Researcher: The target is a PilZ domain-containing protein from Desulfobulbus: MDKRQYPRIKVRNMHIDVSDGIGACSGTVHDISRSGLCLFDLPARVGRKSASYTVVVSHGDRLFKFRVRPRWQTADRLYKRMGVEIADPPARWRDYVHALEPVARRNG

The starting binder is this nanobody: QVQLQESGGGLVQPGGSLRLSCAASGSLSSFFWLGWYRQAPGKQRELVAAIFSNGSTNYADSVKGRFTISRDNAKNTVYLQMNSLKPEDTAVYYCTAIAQDGTPPYWGQGTQVTVSS

In silico complex, binder last:
């Protein structure tokens, strides 16, 4: 079934804490959509043992907690980039991302 | 409703140490994640350190090796031990927490840390 793609927005100074229930690590968020995140600077071990992770995302004074599932990943020797899908994105997240999206042009 | 209260801020010389405390009005076990943020004048609030309910910790790169977050469940208190303080650590420090039940985050009112000669 086709999934509609949401816009991706590059962000700065957005951070993520990732937990698999046993350990935790942190990284940076490169871009976001209403349903996903692209994560940088994660340790290479992340994504090996779990089908999903609980994360806390922070940007300014905003904090979000939700579960994510890895969709793709690449790694060099020490660090990894990871695309994740948000399981059941909270309305607070979708509204926050929507406010950051480019304003659509109107037919006038 | 849970309240968070920070204490332990103050004026300290470069190279000095401070310990911040964050007292919660409820049980710390009800939180999935607790953290310390800081905000310097004119800058965005940034995460400094965090501790998960399972005891795992994370730190901003700028404070790794100098700051230690810890918790004392019996006292319902989270601590931030800050060593080798630098002038760039000057900020208002905020305690924050996210509950297990998904309620929006709780924030304290902040405590000022000033690192200056």
């Amino acid at each position: 079934m086709d999934k509609r793609q949401y816009p991706r927005i590059k962000v700065r100074n957005m951070h993520i804490d990732v937990s698999d229930g046993i350990g935790a690590c942190s990284g940076t968020v490169h871009d976001i959509s209403r349903s996903g995140l692209c994560l940088f600077d994660l340790p290479a071990r992340v994504g090996r043992k779990s089908a999903s992770y609980t994360v806390v995302v922070s940007h300014g004074d905003r904090l979000f907690k939700f579960r994510v599932r890895p969709r793709w990943q690449t790694a060099d020797r020490l660090y990894k980039r990871m695309g994740v899908e948000i399981a059941d994105p909270p309305a607070r997240w979708r509204d926050y991302v929507h406010a950051l999206e480019p304003v659509a042009r109107r037919n006038g | 409703q849970v309240q968070l209260q920070e204490s332990g801020g103050g004026l300290v010389q470069p190279g000095g140490s401070l310990r911040l405390s964050c007292a919660a009005s409820g049980s710390l076990s009800s939180f999935f994640w607790l953290g310390w943020y800081r905000q310097a004048p004119g800058k965005q609030r940034e995460l400094v350190a965090a501790i998960f309910s399972n005891g795992s910790t994370n730190y901003a790169d700028s404070v790794k090796g100098r700051f230690t977050i810890s918790r004392d469940n019996a006292k319902n208190t989270v601590y931030l031990q800050m060593n080798s303080l630098k002038p760039e650590d000057t900020a208002v420090y905020y305690c924050t927490a996210i509950a297990q039940d998904g309620t929006p985050p709780y924030w304290g009112q902040g405590t000022q840390v000033t690192v200056s000669s």

How does it sit on the target?

Modeller: All structures and binding changes here come from computer prediction, not laboratory measurement. Numbering runs sequentially along each chain, without an antibody scheme.

The nanobody lies mainly across the target's strands, using its three binding loops, the CDRs, and some framework. In CDR1, Phe32 rests on target Thr54, Val56 and Lys65, while Trp33 covers target Val56 and Leu63 and hydrogen-bonds to Asp17. In CDR2, Phe52 lies against target Asp17, Ser19 and Ala24, and binder Asn54, Ser56 and Asn58 hydrogen-bond to the target's backbone.

CDR3 sets Ile98 against target Val56 and Lys65, and Thr96 and Pro105 against target Leu63, while its Gln100 makes a backbone hydrogen bond to target Lys65. Framework residues Tyr37, Arg45 and Trp107 together cover target Ser58, Asp61 and Leu63.

Researcher: What happens with Asn54 to Gln, in the binder's CDR2?

Modeller: The modelled interaction gets weaker. Asn54 hydrogen-bonds to the backbone of target Gly21, whereas the mutant cannot be placed reliably on the target. Glutamine keeps the amide but adds a carbon, which may carry it too far for this target loop.

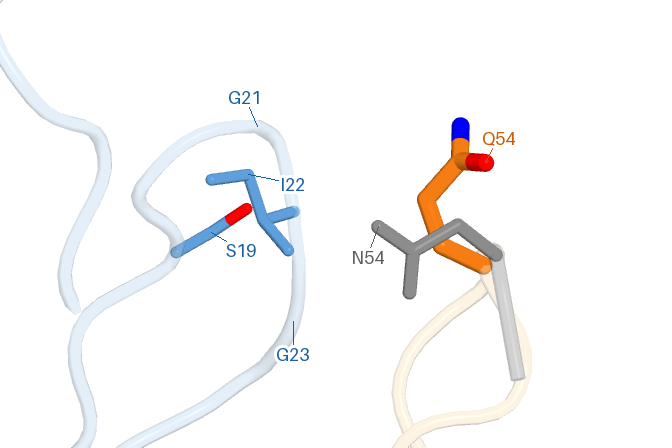
Binder Asn54 to Gln, with the old side chain gray, the new one orange, and target Ser19, Gly21, Ile22 and Gly23 blue. Only one of the repeated predictions is pictured each time, with dashes for its possible hydrogen bonds; the description keeps to bonds found in a majority of the models.

Researcher: And Asn54 to Ser?

Modeller: That is predicted to impair binding too, and its position on the target is uncertain. Serine can hydrogen-bond, but may fall short of the backbone that asparagine reaches. Together, the two mutants suggest that length matters here.

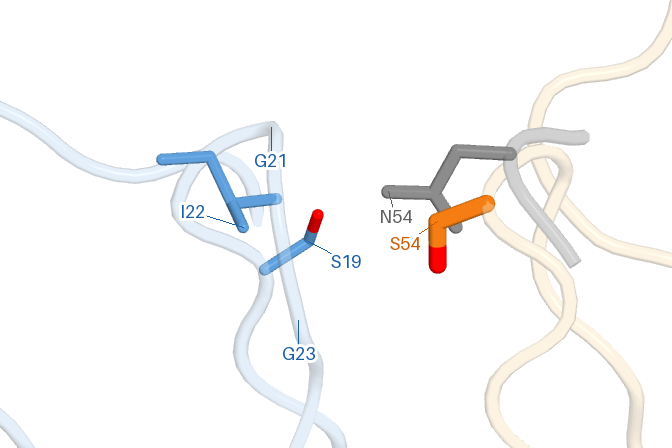
Binder Asn54 to Ser beside target Ser19, Gly21, Ile22 and Gly23.

Researcher: What about Phe52 to Tyr, in the same loop?

Modeller: It is a poorer predicted binder. Phe52 lies on target Asp17, Ser19 and Ala24, and with tyrosine no dependable arrangement emerges. The only addition is a hydroxyl, so perhaps the ring's tip has no room for it.

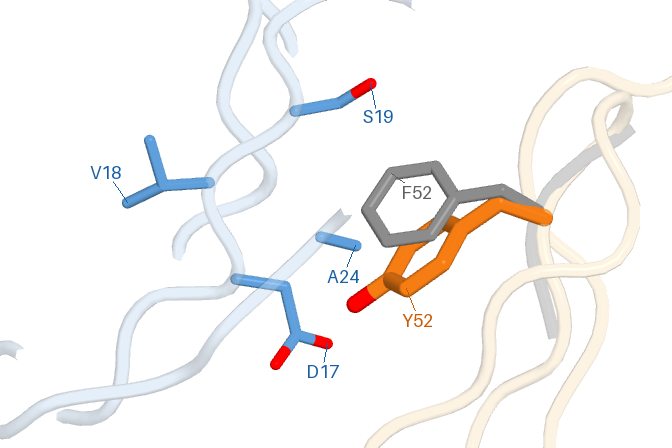
Binder Phe52 to Tyr, overlaid on the earlier pose, with target Asp17, Val18, Ser19 and Ala24.

Researcher: Suppose Ala50 to Gly in CDR2 comes with Ile98 to Leu in CDR3?

Modeller: The pair weakens the modelled interaction and leaves the docking unclear. Ala50 only grazes target Asp17, while Ile98 sits against target Val56 and Lys65. Glycine could loosen the backbone, and leucine branches differently from isoleucine, but their effects cannot be separated.

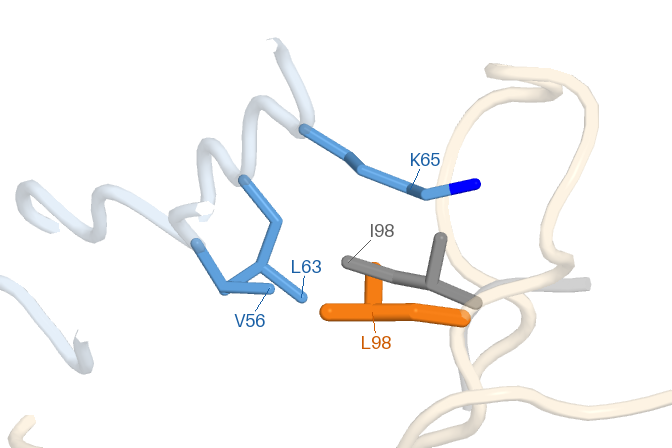
Binder Ile98 to Leu, overlaid on the earlier pose, with target Val56, Leu63 and Lys65.

Researcher: How does Phe32 to Tyr in CDR1 fare together with Phe52 to Asn?

Modeller: This mutant is predicted to bind less well, with no trustworthy placement. The mutations add a hydroxyl to the ring over target Thr54, Val56 and Lys65, and remove the ring over target Asp17, Ser19 and Ala24. Either could spoil nonpolar packing. The starting design remains the best so far.

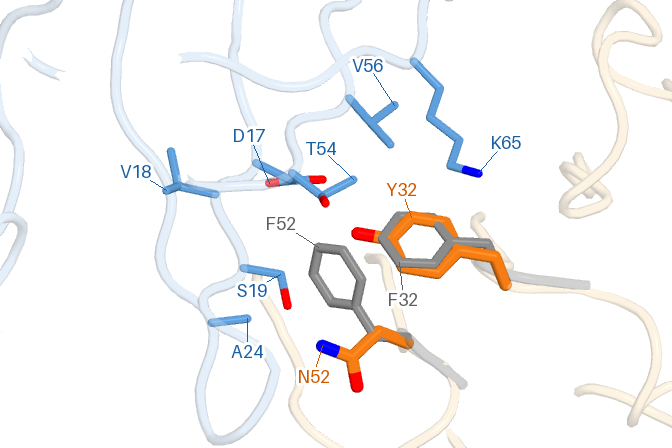
Binder Phe32 to Tyr and Phe52 to Asn, overlaid on the earlier pose, with target Asp17, Ser19, Ala24, Thr54, Val56 and Lys65.

Researcher: What does Pro104 to Ala do in CDR3?

Modeller: It is predicted to improve binding. The proline has no steady contact, but alanine rests against Arg92 in a target helix. Binder Ala99 and Gly102 also gain backbone hydrogen bonds to target Lys65. Proline's ring restricts the backbone, so removing it plausibly lets the loop settle closer. Ala104 is carried forward.

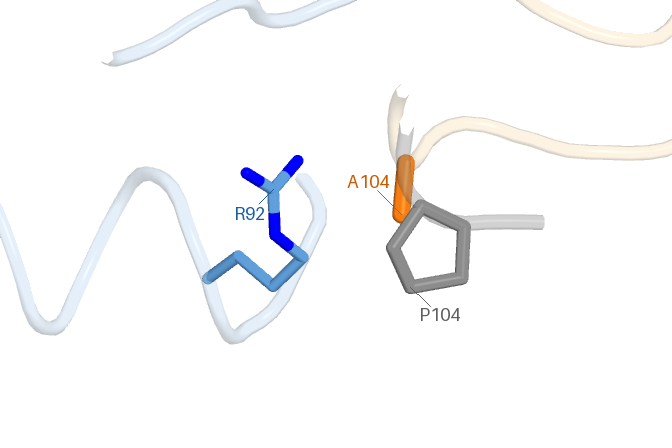
Binder Pro104 to Ala beside target Arg92.

Researcher: On that design, what about Ser56 to Val in CDR2 with Ile98 to Glu?

Modeller: The modelled interaction gets much weaker, and no convincing complex forms. In the best design so far, binder Ser56 leans on target Ala24, and binder Ile98 on target Val56 and Lys65. Glutamate might seem a partner for that lysine, but burying its charge beside valine is probably costly. The bulkier side chain at binder position 56 may also contribute.

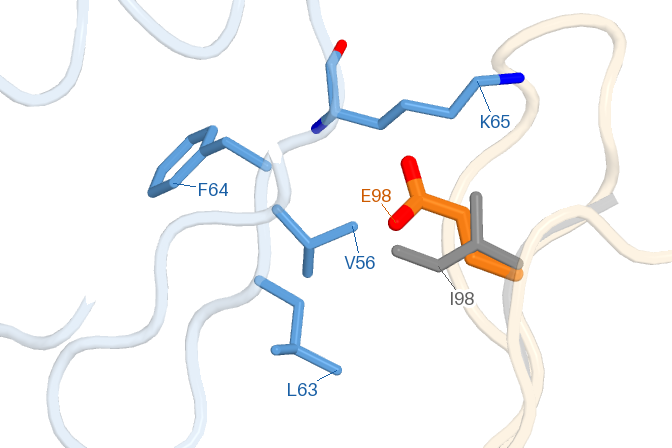
Binder Ile98 to Glu, overlaid on the earlier pose, with target Val56, Leu63, Phe64 and Lys65.

Researcher: And Ile98 to Thr by itself?

Modeller: That gives a far poorer predicted binder, whose placement is unresolved. Threonine branches like isoleucine but is shorter and polar. This single mutation suggests that target Val56 and the hydrocarbon stem of Lys65 need a substantial nonpolar partner.

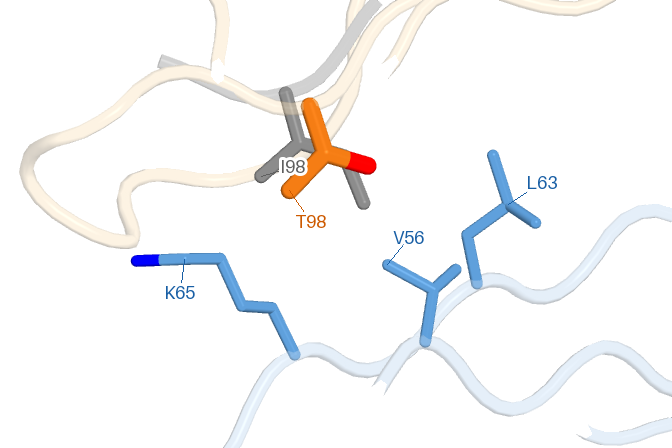
Binder Ile98 to Thr beside target Val56, Leu63 and Lys65.

Researcher: Further along CDR3, what about Asp101 to Tyr?

Modeller: Predicted binding is impaired. Both side chains merely brush target Lys65, so the ring adds no real packing, and binder Ser56 loses its contact with target Ala24. The nanobody may shift, but the local contacts do not explain the decline.

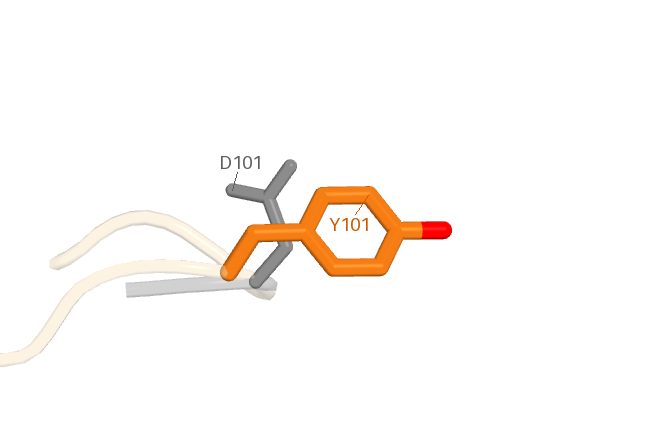
Binder Asp101 to Tyr, with no target residue near enough to draw.

Researcher: What comes of pairing Asn54 to Asp in CDR2 with Thr103 to Asp in CDR3?

Modeller: The modelled interaction gets much stronger. Asn54, which by now bonds to the backbone of target Ile22, gives way to an aspartate that hydrogen-bonds to target Ser19. Binder Ser56 gains a bond to that serine too. Unlike glutamine or serine, aspartate preserves asparagine's length, which may be why it fits.

Thr103 only skims target Phe64, Lys65 and Arg92, whereas Asp103 presses against target Lys65 and Pro90 and makes a backbone hydrogen bond to Arg92. Negative charge plausibly suits the nearby lysine and arginine. Neither mutation can be credited alone, and both are kept.

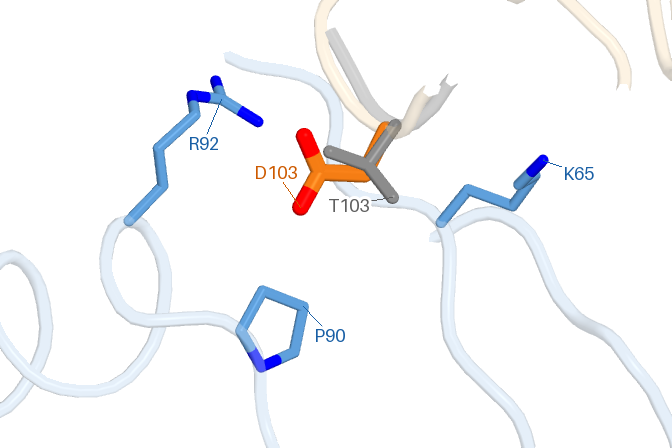
Binder Thr103 to Asp beside target Lys65, Pro90 and Arg92.

Researcher: With those in place, how does Asp101 to Pro behave?

Modeller: It is predicted to impair binding severely. Asp101 hardly meets target Lys65, yet the mutant has no reliable bound position. Proline may distort a loop whose neighbouring backbone groups bond to that lysine. Taken with tyrosine, it suggests this position matters through loop shape.

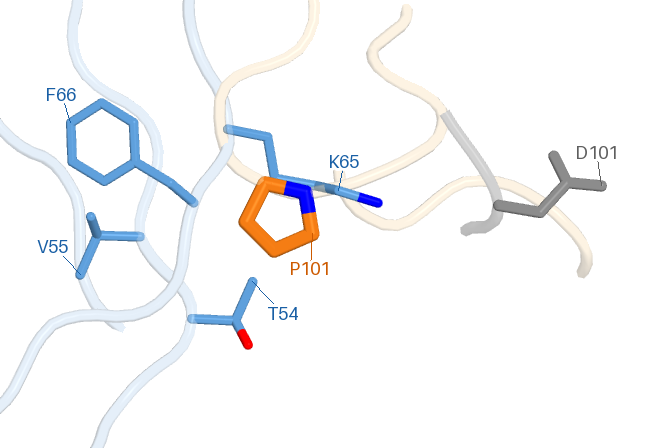
Binder Asp101 to Pro, overlaid on the earlier pose, with target Thr54, Val55, Lys65 and Phe66.

Researcher: And Thr57 to Arg, in CDR2?

Modeller: Predicted binding is essentially unchanged. Either residue makes only glancing contact with target Ala24, so the longer, charged side chain apparently finds no partner. Thr57 stays.

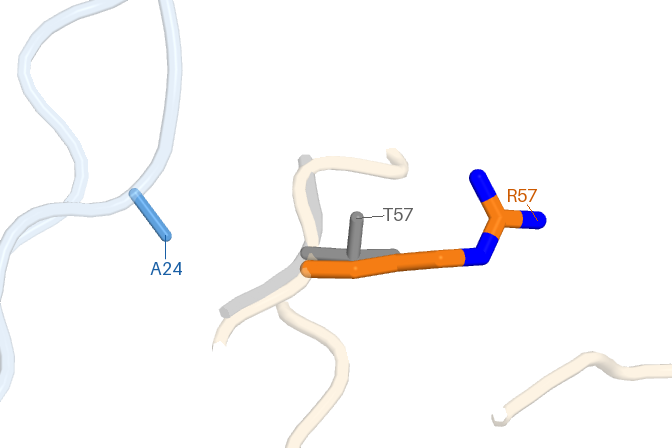
Binder Thr57 to Arg beside target Ala24.

Researcher: What about Trp33 to Phe, in CDR1?

Modeller: This is a better predicted binder. At this stage Trp33 covers target Val56 and Leu63, without its initial hydrogen bond, and phenylalanine retains only the valine contact. Elsewhere, though, binder Tyr37, Gln44 and Ile98 gain packing against target Ser58, Gly60 and Leu63, respectively. The smaller ring may let the surrounding surfaces close together. Phe33 joins the best design so far.

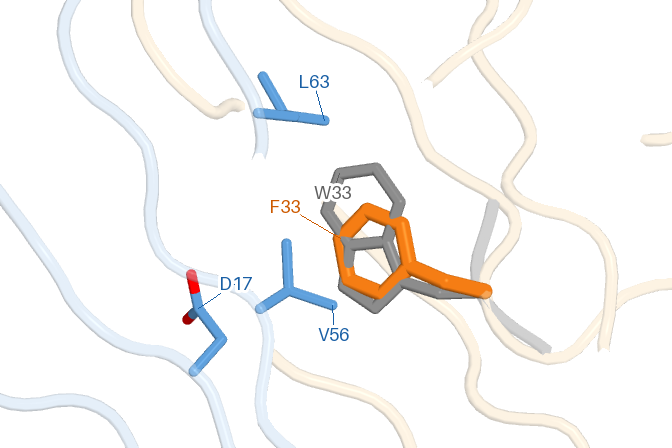
Binder Trp33 to Phe beside target Asp17, Val56 and Leu63.

Researcher: How does Asn58 to Leu, in CDR2, compare with that design?

Modeller: The modelled interaction stays about level. Asn58 hydrogen-bonds to target Asp17 and Ser26 and lies on Ala24 and Cys25. Leucine gives up those bonds but rests against target Asp17, Ala24 and Cys25. Binder Tyr37 and Gln44 lose their new contacts. Nonpolar packing may offset the losses, but the mutation is not kept.

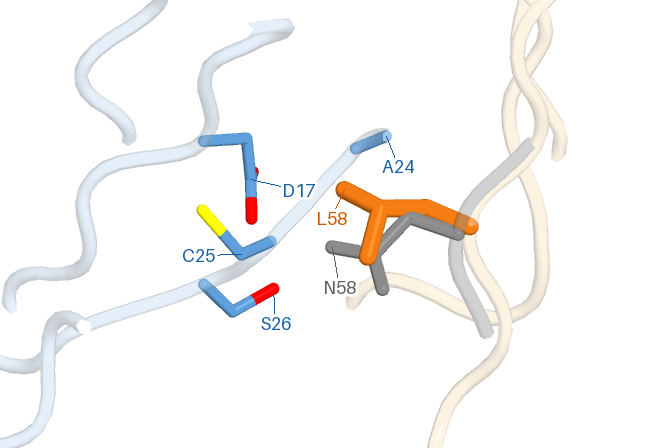
Binder Asn58 to Leu beside target Asp17, Ala24, Cys25 and Ser26.

Researcher: And Asn58 to Met?

Modeller: Again, predicted binding holds steady. Methionine trades the hydrogen bonds for packing against target Asp17, Ala24 and Ser26, while binder Tyr37 loses its packing on target Ser58. This patch seems to accept either polar bonding or nonpolar cover. Asn58 remains.

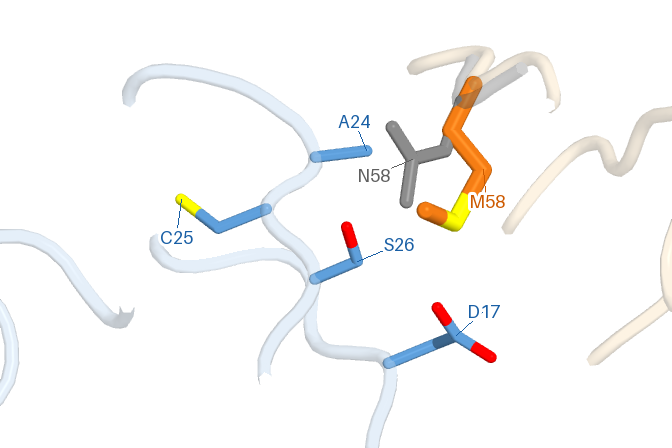
Binder Asn58 to Met beside target Asp17, Ala24, Cys25 and Ser26.

Researcher: What is the effect of Phe52 to Leu?

Modeller: The modelled interaction weakens sharply. Phenylalanine spans target Asp17, Val18, Ser19 and Ala24, a surface leucine scarcely reaches. Binder Ser56 loses its bond to target Ser19, and binder Tyr37 and Gln44 lose packing. New contacts from binder Phe32 to target Ser19 and binder Thr96 to target Leu63 do not compensate. Alongside the tyrosine result, this suggests the site needs a flat, wholly nonpolar ring.

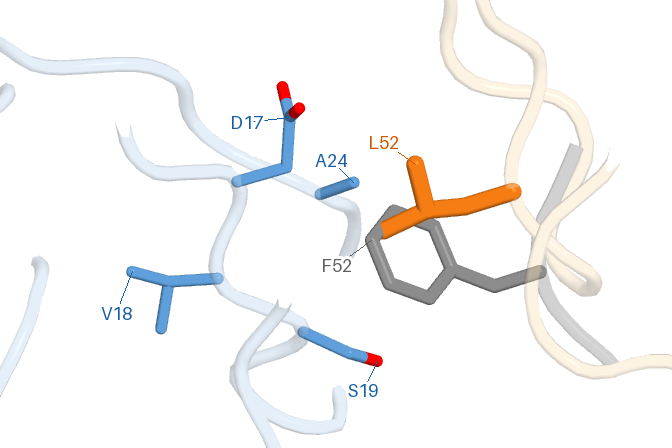
Binder Phe52 to Leu beside target Asp17, Val18, Ser19 and Ala24.

Researcher: What if CDR3 takes both Ile98 to Glu and Ala104 to Trp?

Modeller: The result is a much poorer predicted binder, with no well-defined fit. Glutamate puts charge where isoleucine meets target Val56, Leu63 and Lys65, and tryptophan may crowd the spot where alanine meets target Arg92. Either or both could be responsible.

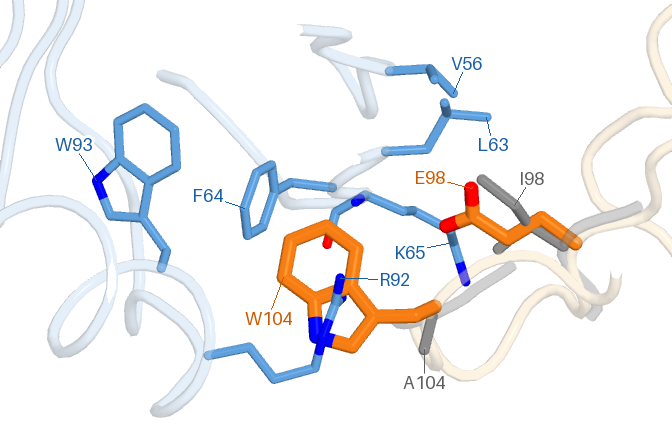
Binder Ile98 to Glu and Ala104 to Trp, overlaid on the earlier pose, with target Val56, Leu63, Lys65, Arg92 and Trp93.

Researcher: And Phe32 to Leu, in CDR1?

Modeller: It is predicted to impair binding. Leucine still meets target Thr54 and Lys65 but misses Val56, probably because it lacks the ring's reach. Binder Gln44 and Asn58 also lose contact with target Gly60 and Cys25, respectively, and the bond between the backbones of binder Asp103 and target Lys65 disappears. Phe32 stays.

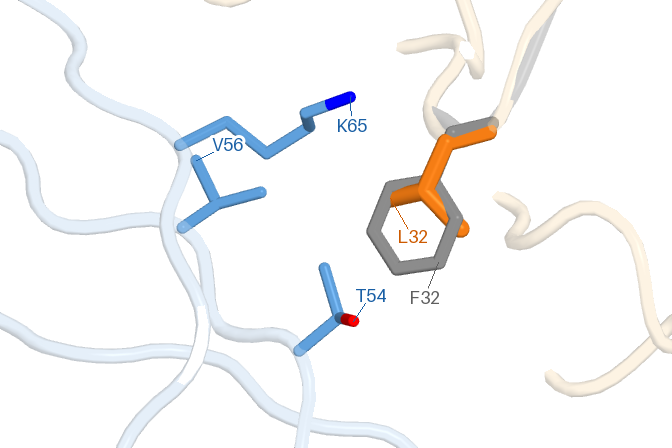
Binder Phe32 to Leu beside target Thr54, Val56 and Lys65.

Researcher: Which design comes out best overall?

Modeller: The one combining Trp33 to Phe, Asn54 to Asp, Thr103 to Asp and Pro104 to Ala. It is a far better predicted binder than the start, with a confidently modelled interface.

Its sequence is: QVQLQESGGGLVQPGGSLRLSCAASGSLSSFFFLGWYRQAPGKQRELVAAIFSDGSTNYADSVKGRFTISRDNAKNTVYLQMNSLKPEDTAVYYCTAIAQDGDAPYWGQGTQVTVSS

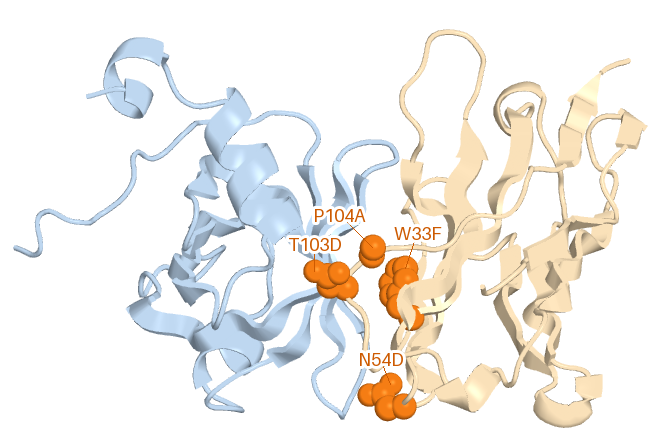
The whole final complex, with the target pale blue, the binder pale orange and the side chains that differ from the start as orange spheres.

Researcher: So what does this target want from a binder?

Modeller: The predictions favor closely fitted nonpolar cover on its strands. Around target Val56, Leu63 and Lys65, that means phenylalanines at binder positions 32 and 33 and isoleucine at 98. Over target Asp17 through Ser19 and Ala24, it means binder Phe52. The framework extends the interface across target Ser58, Gly60 and Asp61.

They also favor polar contacts around that core. Binder Asp54 and Ser56 hydrogen-bond to target Ser19, and the CDR3 backbone bonds to target Lys65 and Arg92, with Asp103 and a small Ala104 in that binder loop. The two aspartates are supported only as a pair. Binder positions 57 and 58 tolerate the replacements tried, without gain.

In the binder, the predictions argue against polarity at 98, losing the ring at 32 or 52, adding a hydroxyl at 52, lengthening or shortening 54, tyrosine at 101, and proline at 101 or 104.